Antibody substitutions against a HicB-like antitoxin

The target is the HicB-like antitoxin of a bacterial toxin-antitoxin system from Acididesulfobacillus acetoxydans.

Target sequence: MERKFNVVLSWDEEAQVYVVTVPVLPGCVTQGKDREEALERAAEAIQVTLEGLAATGRPIPNGAGEALISEVVVSA

Starting antibody Fv (heavy chain H: and light chain L:, each numbered sequentially; target residues take no prefix): VH: EVQLLESGGGLVQPGGSLRLSCAASGFTLGPLLSMWVRQAPGKGLEWVSSISGSGSYTFYADTVKGRFTISRDNSKNTLYLQMNSLRAEDTAVYYCARNNGYSIYGLYYWGQGTLVTVSS VL: QSALTQPASVSGSPGQSITISCTGTSSKLFSYMLVSWYQQHPGKAPKLMIYDNSERPSGVSNRFSGSKSGNTASLTISGLQAEDEADYYCSSYIIFSDGVFGTGTKVTVL

Predicted structure:
Amino acid sequence: MERKFNVVLSWDEEAQVYVVTVPVLPGCVTQGKDREEALERAAEAIQVTLEGLAATGRPIPNGAGEALISEVVVSA
Amino acid sequence: EVQLLESGGGLVQPGGSLRLSCAASGFTLGPLLSMWVRQAPGKGLEWVSSISGSGSYTFYADTVKGRFTISRDNSKNTLYLQMNSLRAEDTAVYYCARNNGYSIYGLYYWGQGTLVTVSS
Amino acid sequence: QSALTQPASVSGSPGQSITISCTGTSSKLFSYMLVSWYQQHPGKAPKLMIYDNSERPSGVSNRFSGSKSGNTASLTISGLQAEDEADYYCSSYIIFSDGVFGTGTKVTVL
């Protein structure tokens, strides 16, 4: 069964890679030199994480909920 | 009680091959991320290879890619490392290690290690 | 090679507290990663002392504590005892990357 997980790719200027995080899986982190590699490594990191959850009887969170990026203006 | 036991180490000439095994007993958990970690005499710990619980994903340190193959047989609860084209720098104690599923990255279980010596 | 950097040695007297640092090469990536700490006595397998930055496995003394801030993780040993003399390694596993283990720190109890 296929499952989808939202991921966040953030460019790390210091390391010159994309850092990939998985909002519903805290601690599931990887990196890639470009977006294609980062997403590929994320899929593999997620799979390893889900195996741990299954082995310990913990629920797999819903990873594919709606997410939005928006802006809020503040006085600085 | 959970135990890991490595076997298959020994003395081998450069260019030779060895197959390491790691038998696990006392496990009540499902298949989990497992690793081989080596330590050259007097040196620090060095990650060698990892395999996902299902065996679908394998990972290798650059120093062993193309020469070593990690595998597992979950029906026997056993982890393997096939080591080909061995070099003097592969001389080390080889540990198997496994997480317990609660930590993504903590290696709770370690074997006692098996010595591999690569010498002419 | 991406390595986690540790001091080569740290020493303390019995009863004192000591801290071992573990520093990554990228502060952004390191800030998301979970750090583990291992103790290794001579001739023995490593033992997990801290996982997920600050959690202790069952059976590990509360004299051992872990923290992470910025680009640095720390292992603190309070009430230093003779049996704490060992090598200590941090680890931050990134699937597909080199540098799973830190460079190692020898702790000496004076």
């Amino acid at each position: 069964m296929e499952r989808k997980f939202n991921v966040v790719l953030s460019w790390d200027e210091e390391a010159q890679v994309y850092v990939v995080t998985v909002p519903v899986l805290p601690g599931c982190v990887t990196q890639g030199k470009d977006r294609e590699e980062a997403l590929e490594r994320a899929a593999e990191a997620i799979q390893v994480t889900l195996e741990g959850l299954a082995a310990t009887g913990r629920p797999i969170p819903n990873g594919a909920g709606e997410a939005l990026i928006s802006e809020v203006v503040v006085s600085a | 009680e959970v135990q890991l036991l490595e076997s298959g180490g020994g003395l081998v000439q450069p260019g030779g091959s060895l197959r390491l095994s790691c038998a696990a007993s006392g496990f009540t958990l499902g298949p989990l991320l497992s690793m081989w970690v080596r330590q050259a005499p007097g040196k620090g710990l060095e990650w060698v290879s990892s395999i996902s619980g299902s065996g679908s994903y394998t990972f290798y340190a650059d120093t062993v890619k193309g020469r070593f193959t990690i595998s597992r047989d979950n029906s026997k609860n056993t982890l393997y490392l096939q080591m080909n084209s061995l070099r003097a720098e592969d001389t080390a104690v080889y540990y198997c290690a496994r997480n317990n599923g609660y930590s993504i990255y903590g290696l709770y279980y370690w074997g006692q290690g098996t010595l591999v010596t690569v010498s002419s | 090679q991406s390595a986690l950097t540790q001091p080569a040695s740290v020493s303390g007297s019995p009863g004192q507290s000591i801290t071992i640092s573990c520093t990554g090469t990228s502060s952004k990536l390191f800030s998301y990663m979970l750090v583990s700490w291992y103790q290794q006595h001579p001739g023995k397998a490593p033992k997990l002392m801290i996982y997920d930055n600050s959690e202790r496995p069952s059976g590990v003394s509360n004299r051992f504590s872990g923290s992470k801030s910025g680009n640095t993780a720390s292992l603190t040993i309070s009430g230093l005892q003779a049996e704490d003399e060992a090598d200590y390694y941090c680890s931050s596993y990134i699937i597909f990357s080199d540098g799973v283990f830190g460079t190692g720190t020898k702790v000496t109890v004076l």

Every structure and every effect on binding here is a computed prediction, not a measurement.

1. Is the H:Gly53→Tyr variant a better binder than the starting design, a worse one, or equivalent? Prediction: a worse binder, so the starting design remains the incumbent. In CDR-H2, H:Gly53 hydrogen-bonds through its backbone to Glu51 on the target's helix. Tyrosine keeps that bond and adds packing against Glu51, Gly52 and Ala55, but H:Leu33 loses Val48 and H:Tyr102 loses Thr56. Fitting a ring so close to the helix may displace the neighbouring loops.

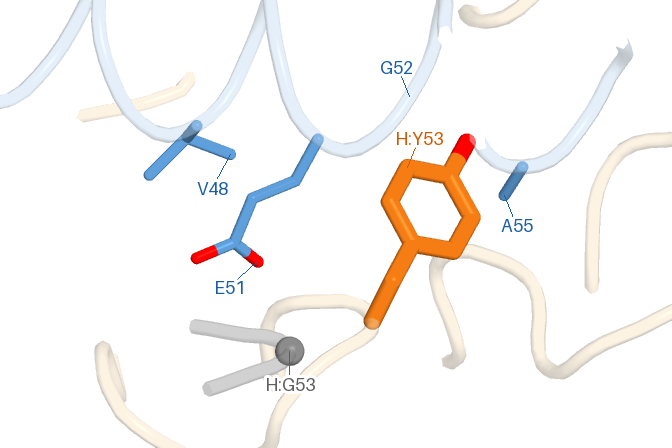
H:Gly53→Tyr beside Val48, Glu51, Gly52 and Ala55, with the old side chain gray, the new one orange and target residues blue. Dashes in these pictures mark polar contacts in a single prediction; a bond that most other predictions lack is treated as absent in the text.

2. Does H:Ser52→His + H:Gly101→Thr strengthen binding? Prediction: no, binding gets weaker. H:Ser52 only grazes Val48 and Glu51, whereas histidine rests against Val48. In CDR-H3, threonine preserves the glycine's backbone hydrogen bond to Arg58. However, H:Gly53 and H:Ser54 lose their backbone bonds to Glu51, and H:Leu33 loses Val48. The loosened hold on Glu51 is a plausible cost, though this variant cannot apportion it between the substitutions.

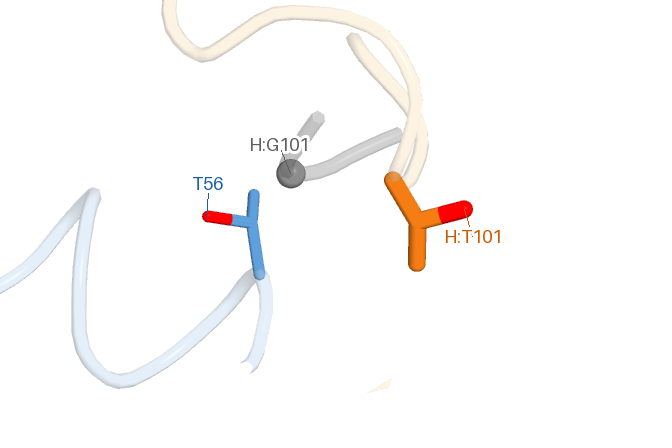
H:Gly101→Thr near Thr56, with the old binder laid onto the new pose.

3. Is H:Tyr102→Gln affinity-enhancing, affinity-reducing or affinity-neutral? Prediction: affinity-neutral, and the incumbent stays. The CDR-H3 tyrosine lies against Thr56, while glutamine gives up that contact and merely brushes Arg58. Elsewhere, H:Ser52 gains a hydrogen bond to Glu51 and H:Phe59 reaches Val48. Either the ring contributes little or these gains offset its loss.

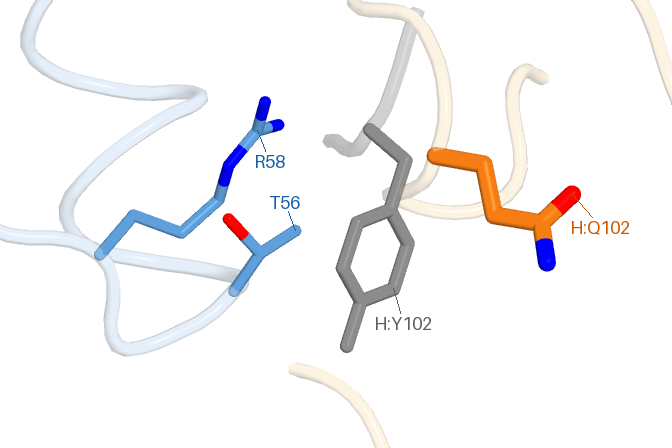
H:Tyr102→Gln with Thr56 and Arg58.

4. Would one expect H:Leu32→Trp + H:Ile104→Gln to bind less well than the incumbent? Prediction: yes, weaker binding is expected. Tryptophan in CDR-H1 extends the leucine's contact with Ala55 to Thr56. Glutamine in CDR-H3 stays against Thr49 and hydrogen-bonds to it, but lacks the isoleucine's packing on Gly27; H:Leu33 also loses Val48. A polar amide may be a poor trade for a snug hydrophobic side chain, or the tryptophan may be too bulky. Neither is tested alone.

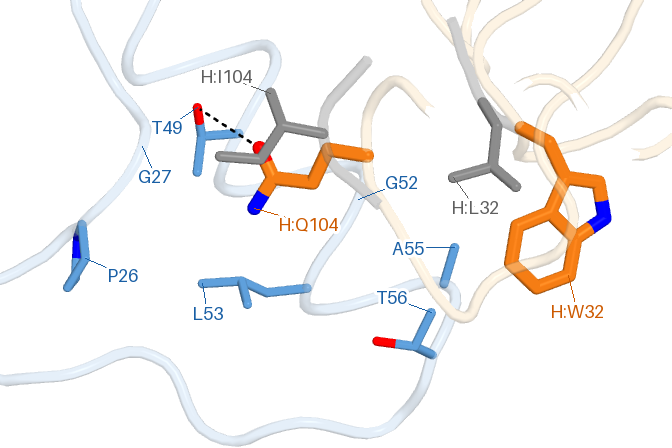
H:Leu32→Trp + H:Ile104→Gln with Gly27, Thr49, Ala55, Thr56 and nearby target residues.

5. Does H:Ser52→Lys + L:Ser26→Val make a better, worse or equivalent binder? Prediction: a far worse binder. The variant has no reliably placed complex, so its contacts cannot be read. In the incumbent, L:Ser26 of CDR-L1 hydrogen-bonds to Asp12, which valine's side chain cannot do, and H:Ser52 sits close to Val48 and Glu51, where a long lysine may not fit. Either change could be responsible.

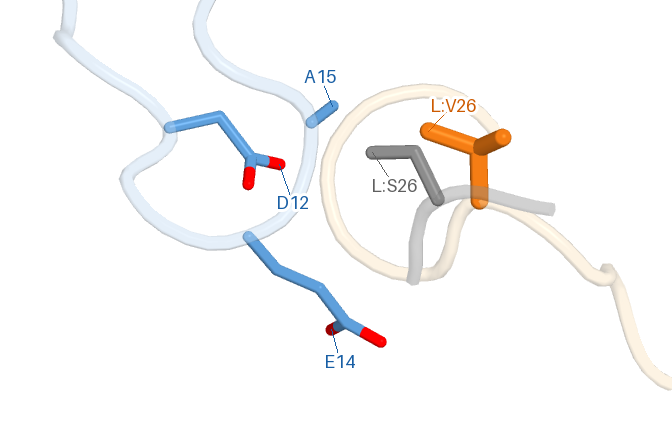
L:Ser26→Val with Asp12, Glu14 and Ala15.

6. Does H:Gly101→Ser tighten binding to the target? Prediction: no, it weakens binding. The backbone hydrogen bond to Arg58 survives, but serine adds no contact of its own, and the adjacent H:Tyr102 leaves Thr56. New packing elsewhere on Ala55 and Val48 does not compensate. Since the threonine-bearing variant also fares worse, CDR-H3 may need glycine's small size or backbone freedom here.

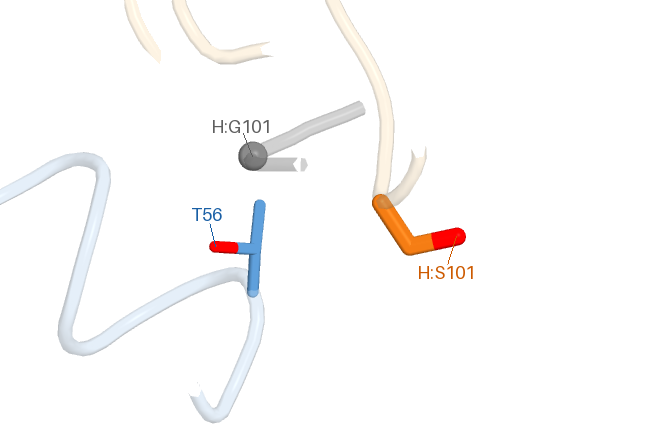
H:Gly101→Ser near Thr56, with the old binder laid onto the new pose.

7. Does L:Tyr32→Phe enhance affinity, reduce it or leave it unchanged? Prediction: affinity is about unchanged, and the incumbent is kept. This CDR-L1 tyrosine lies across Val19, Thr21 and Val29 on the target's strands. Phenylalanine retains Thr21 and Val29 but no longer reaches Val19, suggesting that neither the hydroxyl nor that contact matters much.

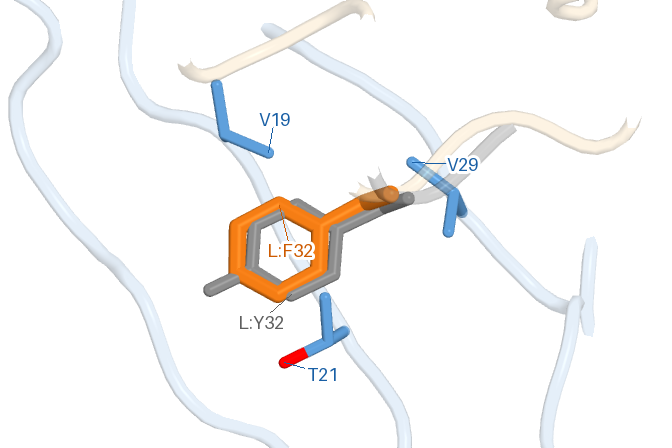
L:Tyr32→Phe with Val19, Thr21 and Val29.

8. Should H:Leu33→Ala be expected to bind less well than the incumbent? Prediction: yes, it should bind more weakly. The CDR-H1 leucine meets Val48 in a hydrophobic contact, while alanine makes no lasting contact with the target. H:Tyr57 picks up Val48, and H:Tyr102 swaps Thr56 for a backbone bond to Arg58. The shorter side chain probably leaves a gap beside the helix or gives the surrounding loops less support.

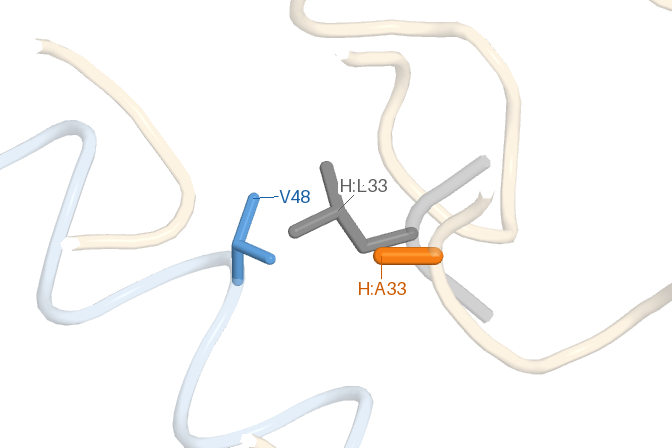
H:Leu33→Ala with Val48.

9. Is H:Gly53→Lys + H:Ser54→Asn better, worse or equivalent as a binder? Prediction: far worse. No dependable binding arrangement emerges. Both original residues hydrogen-bond to Glu51 through the backbone, and H:Ser54 also uses its hydroxyl. Although lysine complements glutamate in charge, enlarging both residues probably disrupts the compact turn that cradles it.

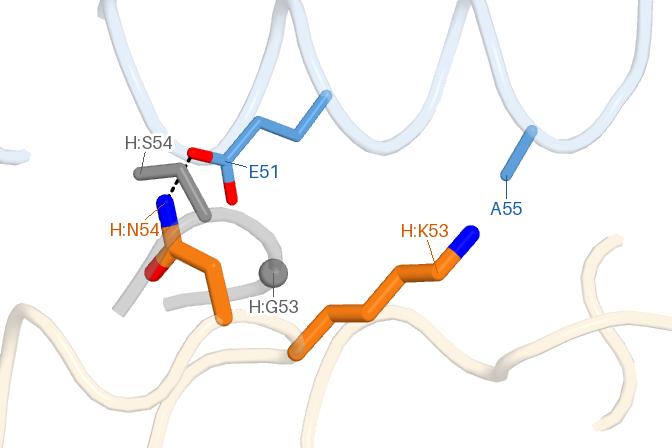
H:Gly53→Lys + H:Ser54→Asn with Glu51 and Ala55.

10. Does H:Gly53→Ile strengthen binding? Prediction: no, binding gets weaker. Isoleucine presses against Glu51 but loses the glycine's backbone hydrogen bond to it, while H:Leu32 loses Ala55 and H:Tyr102 loses Thr56. Tyrosine keeps that bond and still fares worse, so crowding is the likelier common explanation.

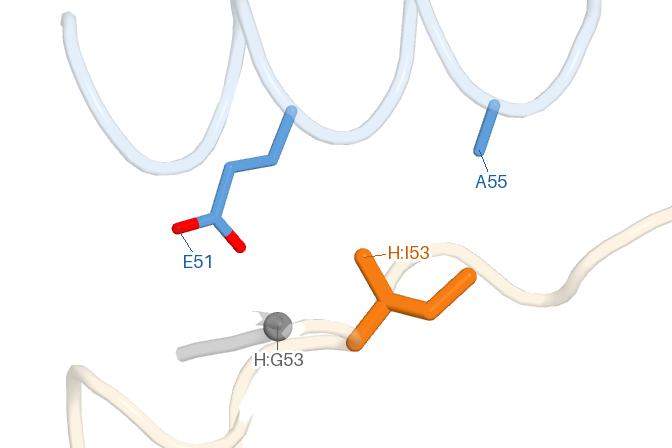
H:Gly53→Ile with Glu51 and Ala55.

11. Is H:Ser52→His, on its own, affinity-enhancing, affinity-reducing or affinity-neutral? Prediction: affinity-reducing. As in variant 2, histidine contacts Val48, which serine only skims, and H:Leu33 loses its place there. H:Tyr102 also loses Thr56. This time the backbone bonds to Glu51 remain, so breaking them is not necessary for a decline. The position seems to have room only for a small residue.

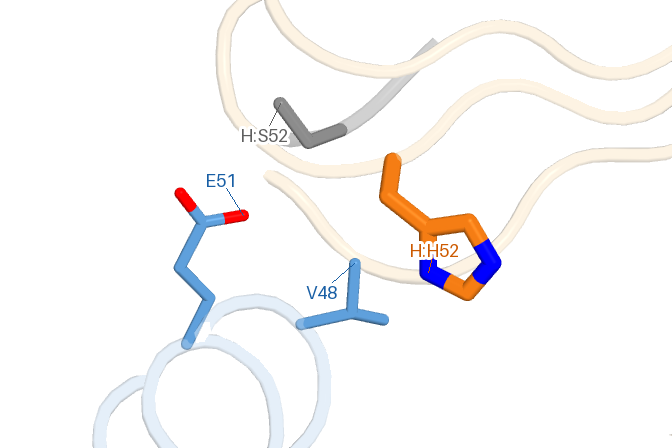
H:Ser52→His with Val48 and Glu51.

12. Would one anticipate weaker binding from H:Gly30→Arg + H:Gly53→Arg? Prediction: yes, far weaker binding. The complex is too uncertain to assign contacts. In the incumbent, H:Gly30 of CDR-H1 lies just within reach of Ala55, and H:Gly53 bonds to Glu51. Arginine may be too large at either site. The result fits the other replacements of H:Gly53, but says little about H:Gly30 alone.

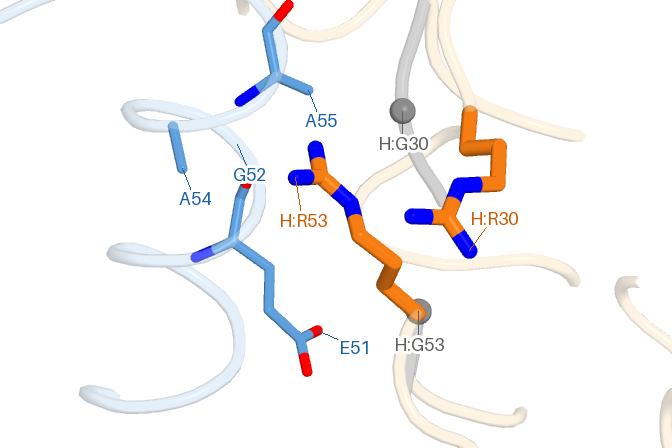
H:Gly30→Arg + H:Gly53→Arg with Glu51, Gly52, Ala54 and Ala55, the variant laid onto the earlier design's pose.

13. Does L:Phe96→His give a better, worse or equivalent binder? Prediction: a better binder, which becomes the incumbent. In CDR-L3, phenylalanine simply lies against Glu44. Histidine packs against Arg41, Glu44 and Ala45, and hydrogen-bonds to Thr30, Glu44 and the Arg41 backbone. A ring that can both donate and accept hydrogen bonds appears to suit this polar junction of strand and helix. Elsewhere, H:Gly30 gains a backbone-to-backbone bond with Ala55 and H:Ser52 bonds to Glu51, while H:Leu32 and H:Tyr102 lose their packing.

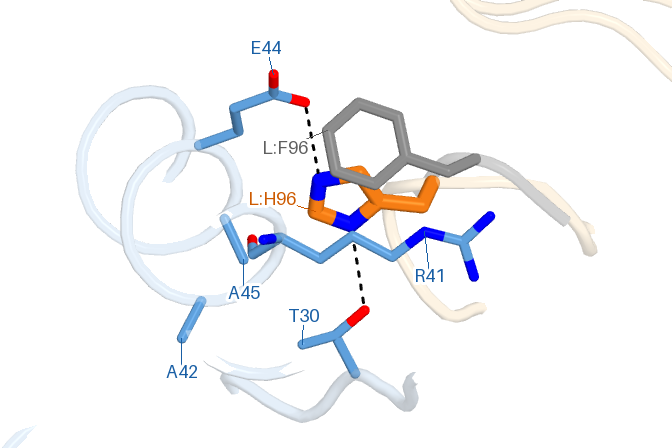
L:Phe96→His with Thr30, Arg41, Ala42, Glu44 and Ala45.

14. Does L:Lys28→Ala strengthen the new incumbent's binding? Prediction: no, it weakens binding. The CDR-L1 lysine stretches along Asp12 and Val19 and hydrogen-bonds to the Trp11 backbone, whereas alanine holds no steady contact. L:His96 also loses Ala45 and its bond to Arg41, and H:Gly30 its bond to Ala55. The lysine's length and amino group probably anchor this edge of the interface.

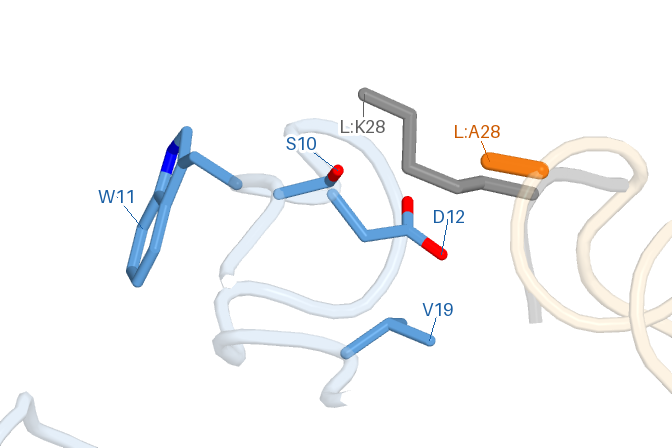
L:Lys28→Ala with Ser10, Trp11, Asp12 and Val19.

15. Does H:Tyr102→Asp + L:Ile94→Asn enhance affinity, reduce it or leave it unchanged? Prediction: it enhances affinity, and both substitutions join L:His96 in the incumbent. By now H:Tyr102 only brushes Arg58, and aspartate forms a salt bridge with it. In CDR-L3, asparagine keeps the isoleucine's packing on Val29 and adds a hydrogen bond to Gln31. H:Ile104 gains Gly27 and Cys28 and H:Leu32 regains Ala55, though H:Tyr105 loses Gly27 and Thr49, and L:His96 its bond to Arg41. Each new residue finds a complementary polar partner, so either or both could explain the gain.

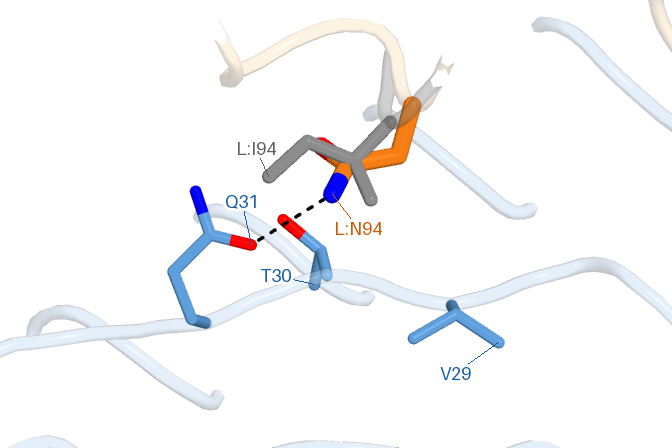
L:Ile94→Asn with Val29, Thr30 and Gln31.

16. Would one expect L:Tyr32→Glu to bind less well than the incumbent? Prediction: no, comparable binding is expected, and tyrosine is retained. Like phenylalanine, glutamate keeps Thr21 and Val29 and lets go of Val19. Its methylene groups may supply enough packing, so even the aromatic ring appears dispensable.

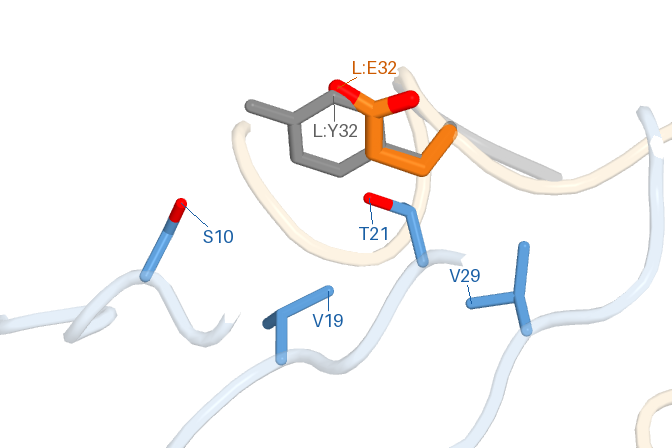
L:Tyr32→Glu with Ser10, Val19, Thr21 and Val29.

17. Is L:Ile95→Pro a better binder, a worse one, or equivalent? Prediction: a better binder, and it replaces the incumbent. Isoleucine touches Ala45 and Val48, while proline keeps only Ala45, so the contacts do not explain the gain. One possibility is that proline stiffens CDR-L3 in a shape that presents L:Asn94 and L:His96 well.

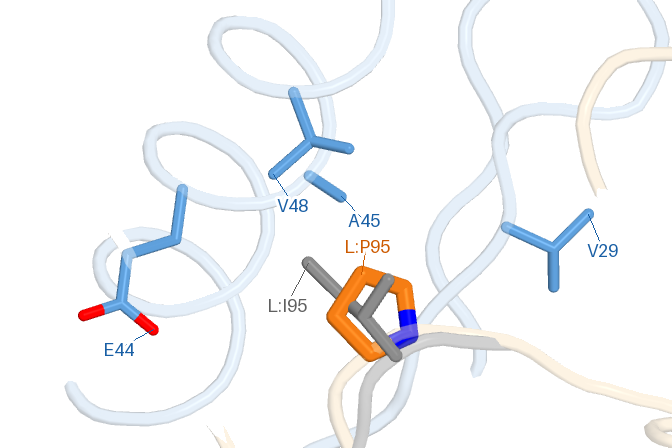
L:Ile95→Pro with Val29, Glu44, Ala45 and Val48.

The best design overall is H:Tyr102→Asp + L:Ile94→Asn + L:Ile95→Pro + L:Phe96→His. It has a confidently modelled interface and is predicted to bind far better than the starting design.

Final sequence: VH: EVQLLESGGGLVQPGGSLRLSCAASGFTLGPLLSMWVRQAPGKGLEWVSSISGSGSYTFYADTVKGRFTISRDNSKNTLYLQMNSLRAEDTAVYYCARNNGDSIYGLYYWGQGTLVTVSS VL: QSALTQPASVSGSPGQSITISCTGTSSKLFSYMLVSWYQQHPGKAPKLMIYDNSERPSGVSNRFSGSKSGNTASLTISGLQAEDEADYYCSSYNPHSDGVFGTGTKVTVL

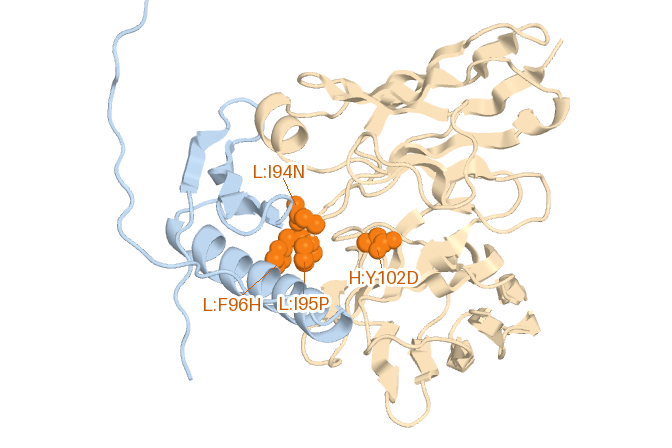
The whole final complex, with the target pale blue, the binder pale orange and side chains that differ from the start shown as orange spheres.

What does this target want from a binder? Where its strands meet the helix, the predictions favor a polar and probably rigid CDR-L3: L:His96 bonding to Thr30 and Glu44, L:Pro95 against Ala45, and L:Asn94 bonding to Gln31. The asparagine is supported only jointly with H:Asp102, whose salt bridge to Arg58 is not among the final model's contacts.

Around Glu51, they favor the small residues H:Ser52, H:Gly53 and H:Ser54, which hold the glutamate with hydroxyl and backbone hydrogen bonds. Glycine is also preferred at H:101, where the backbone meets Arg58. Hydrophobic residues accompany these polar anchors: H:Tyr57 and H:Phe59 cover Val48, and H:Ile104 fits against Gly27, Cys28 and Thr49. H:Leu33 is preferred to alanine, although it makes no direct contact in the final model. On the strands, the predictions favor the long L:Lys28 reaching the Trp11 backbone, while L:32 tolerates both aromatic and acidic side chains.

The changes to avoid, on these predictions, are enlarging H:Ser52, H:Gly53 or H:Gly101 and trimming H:Leu33 or L:Lys28 to alanine. Every variant that puts lysine or arginine beside Glu51 fares far worse, though each carries a second substitution. Added packing alone is a poor guide here, and the predictions favor side chains that fit the space and meet the target's polar groups.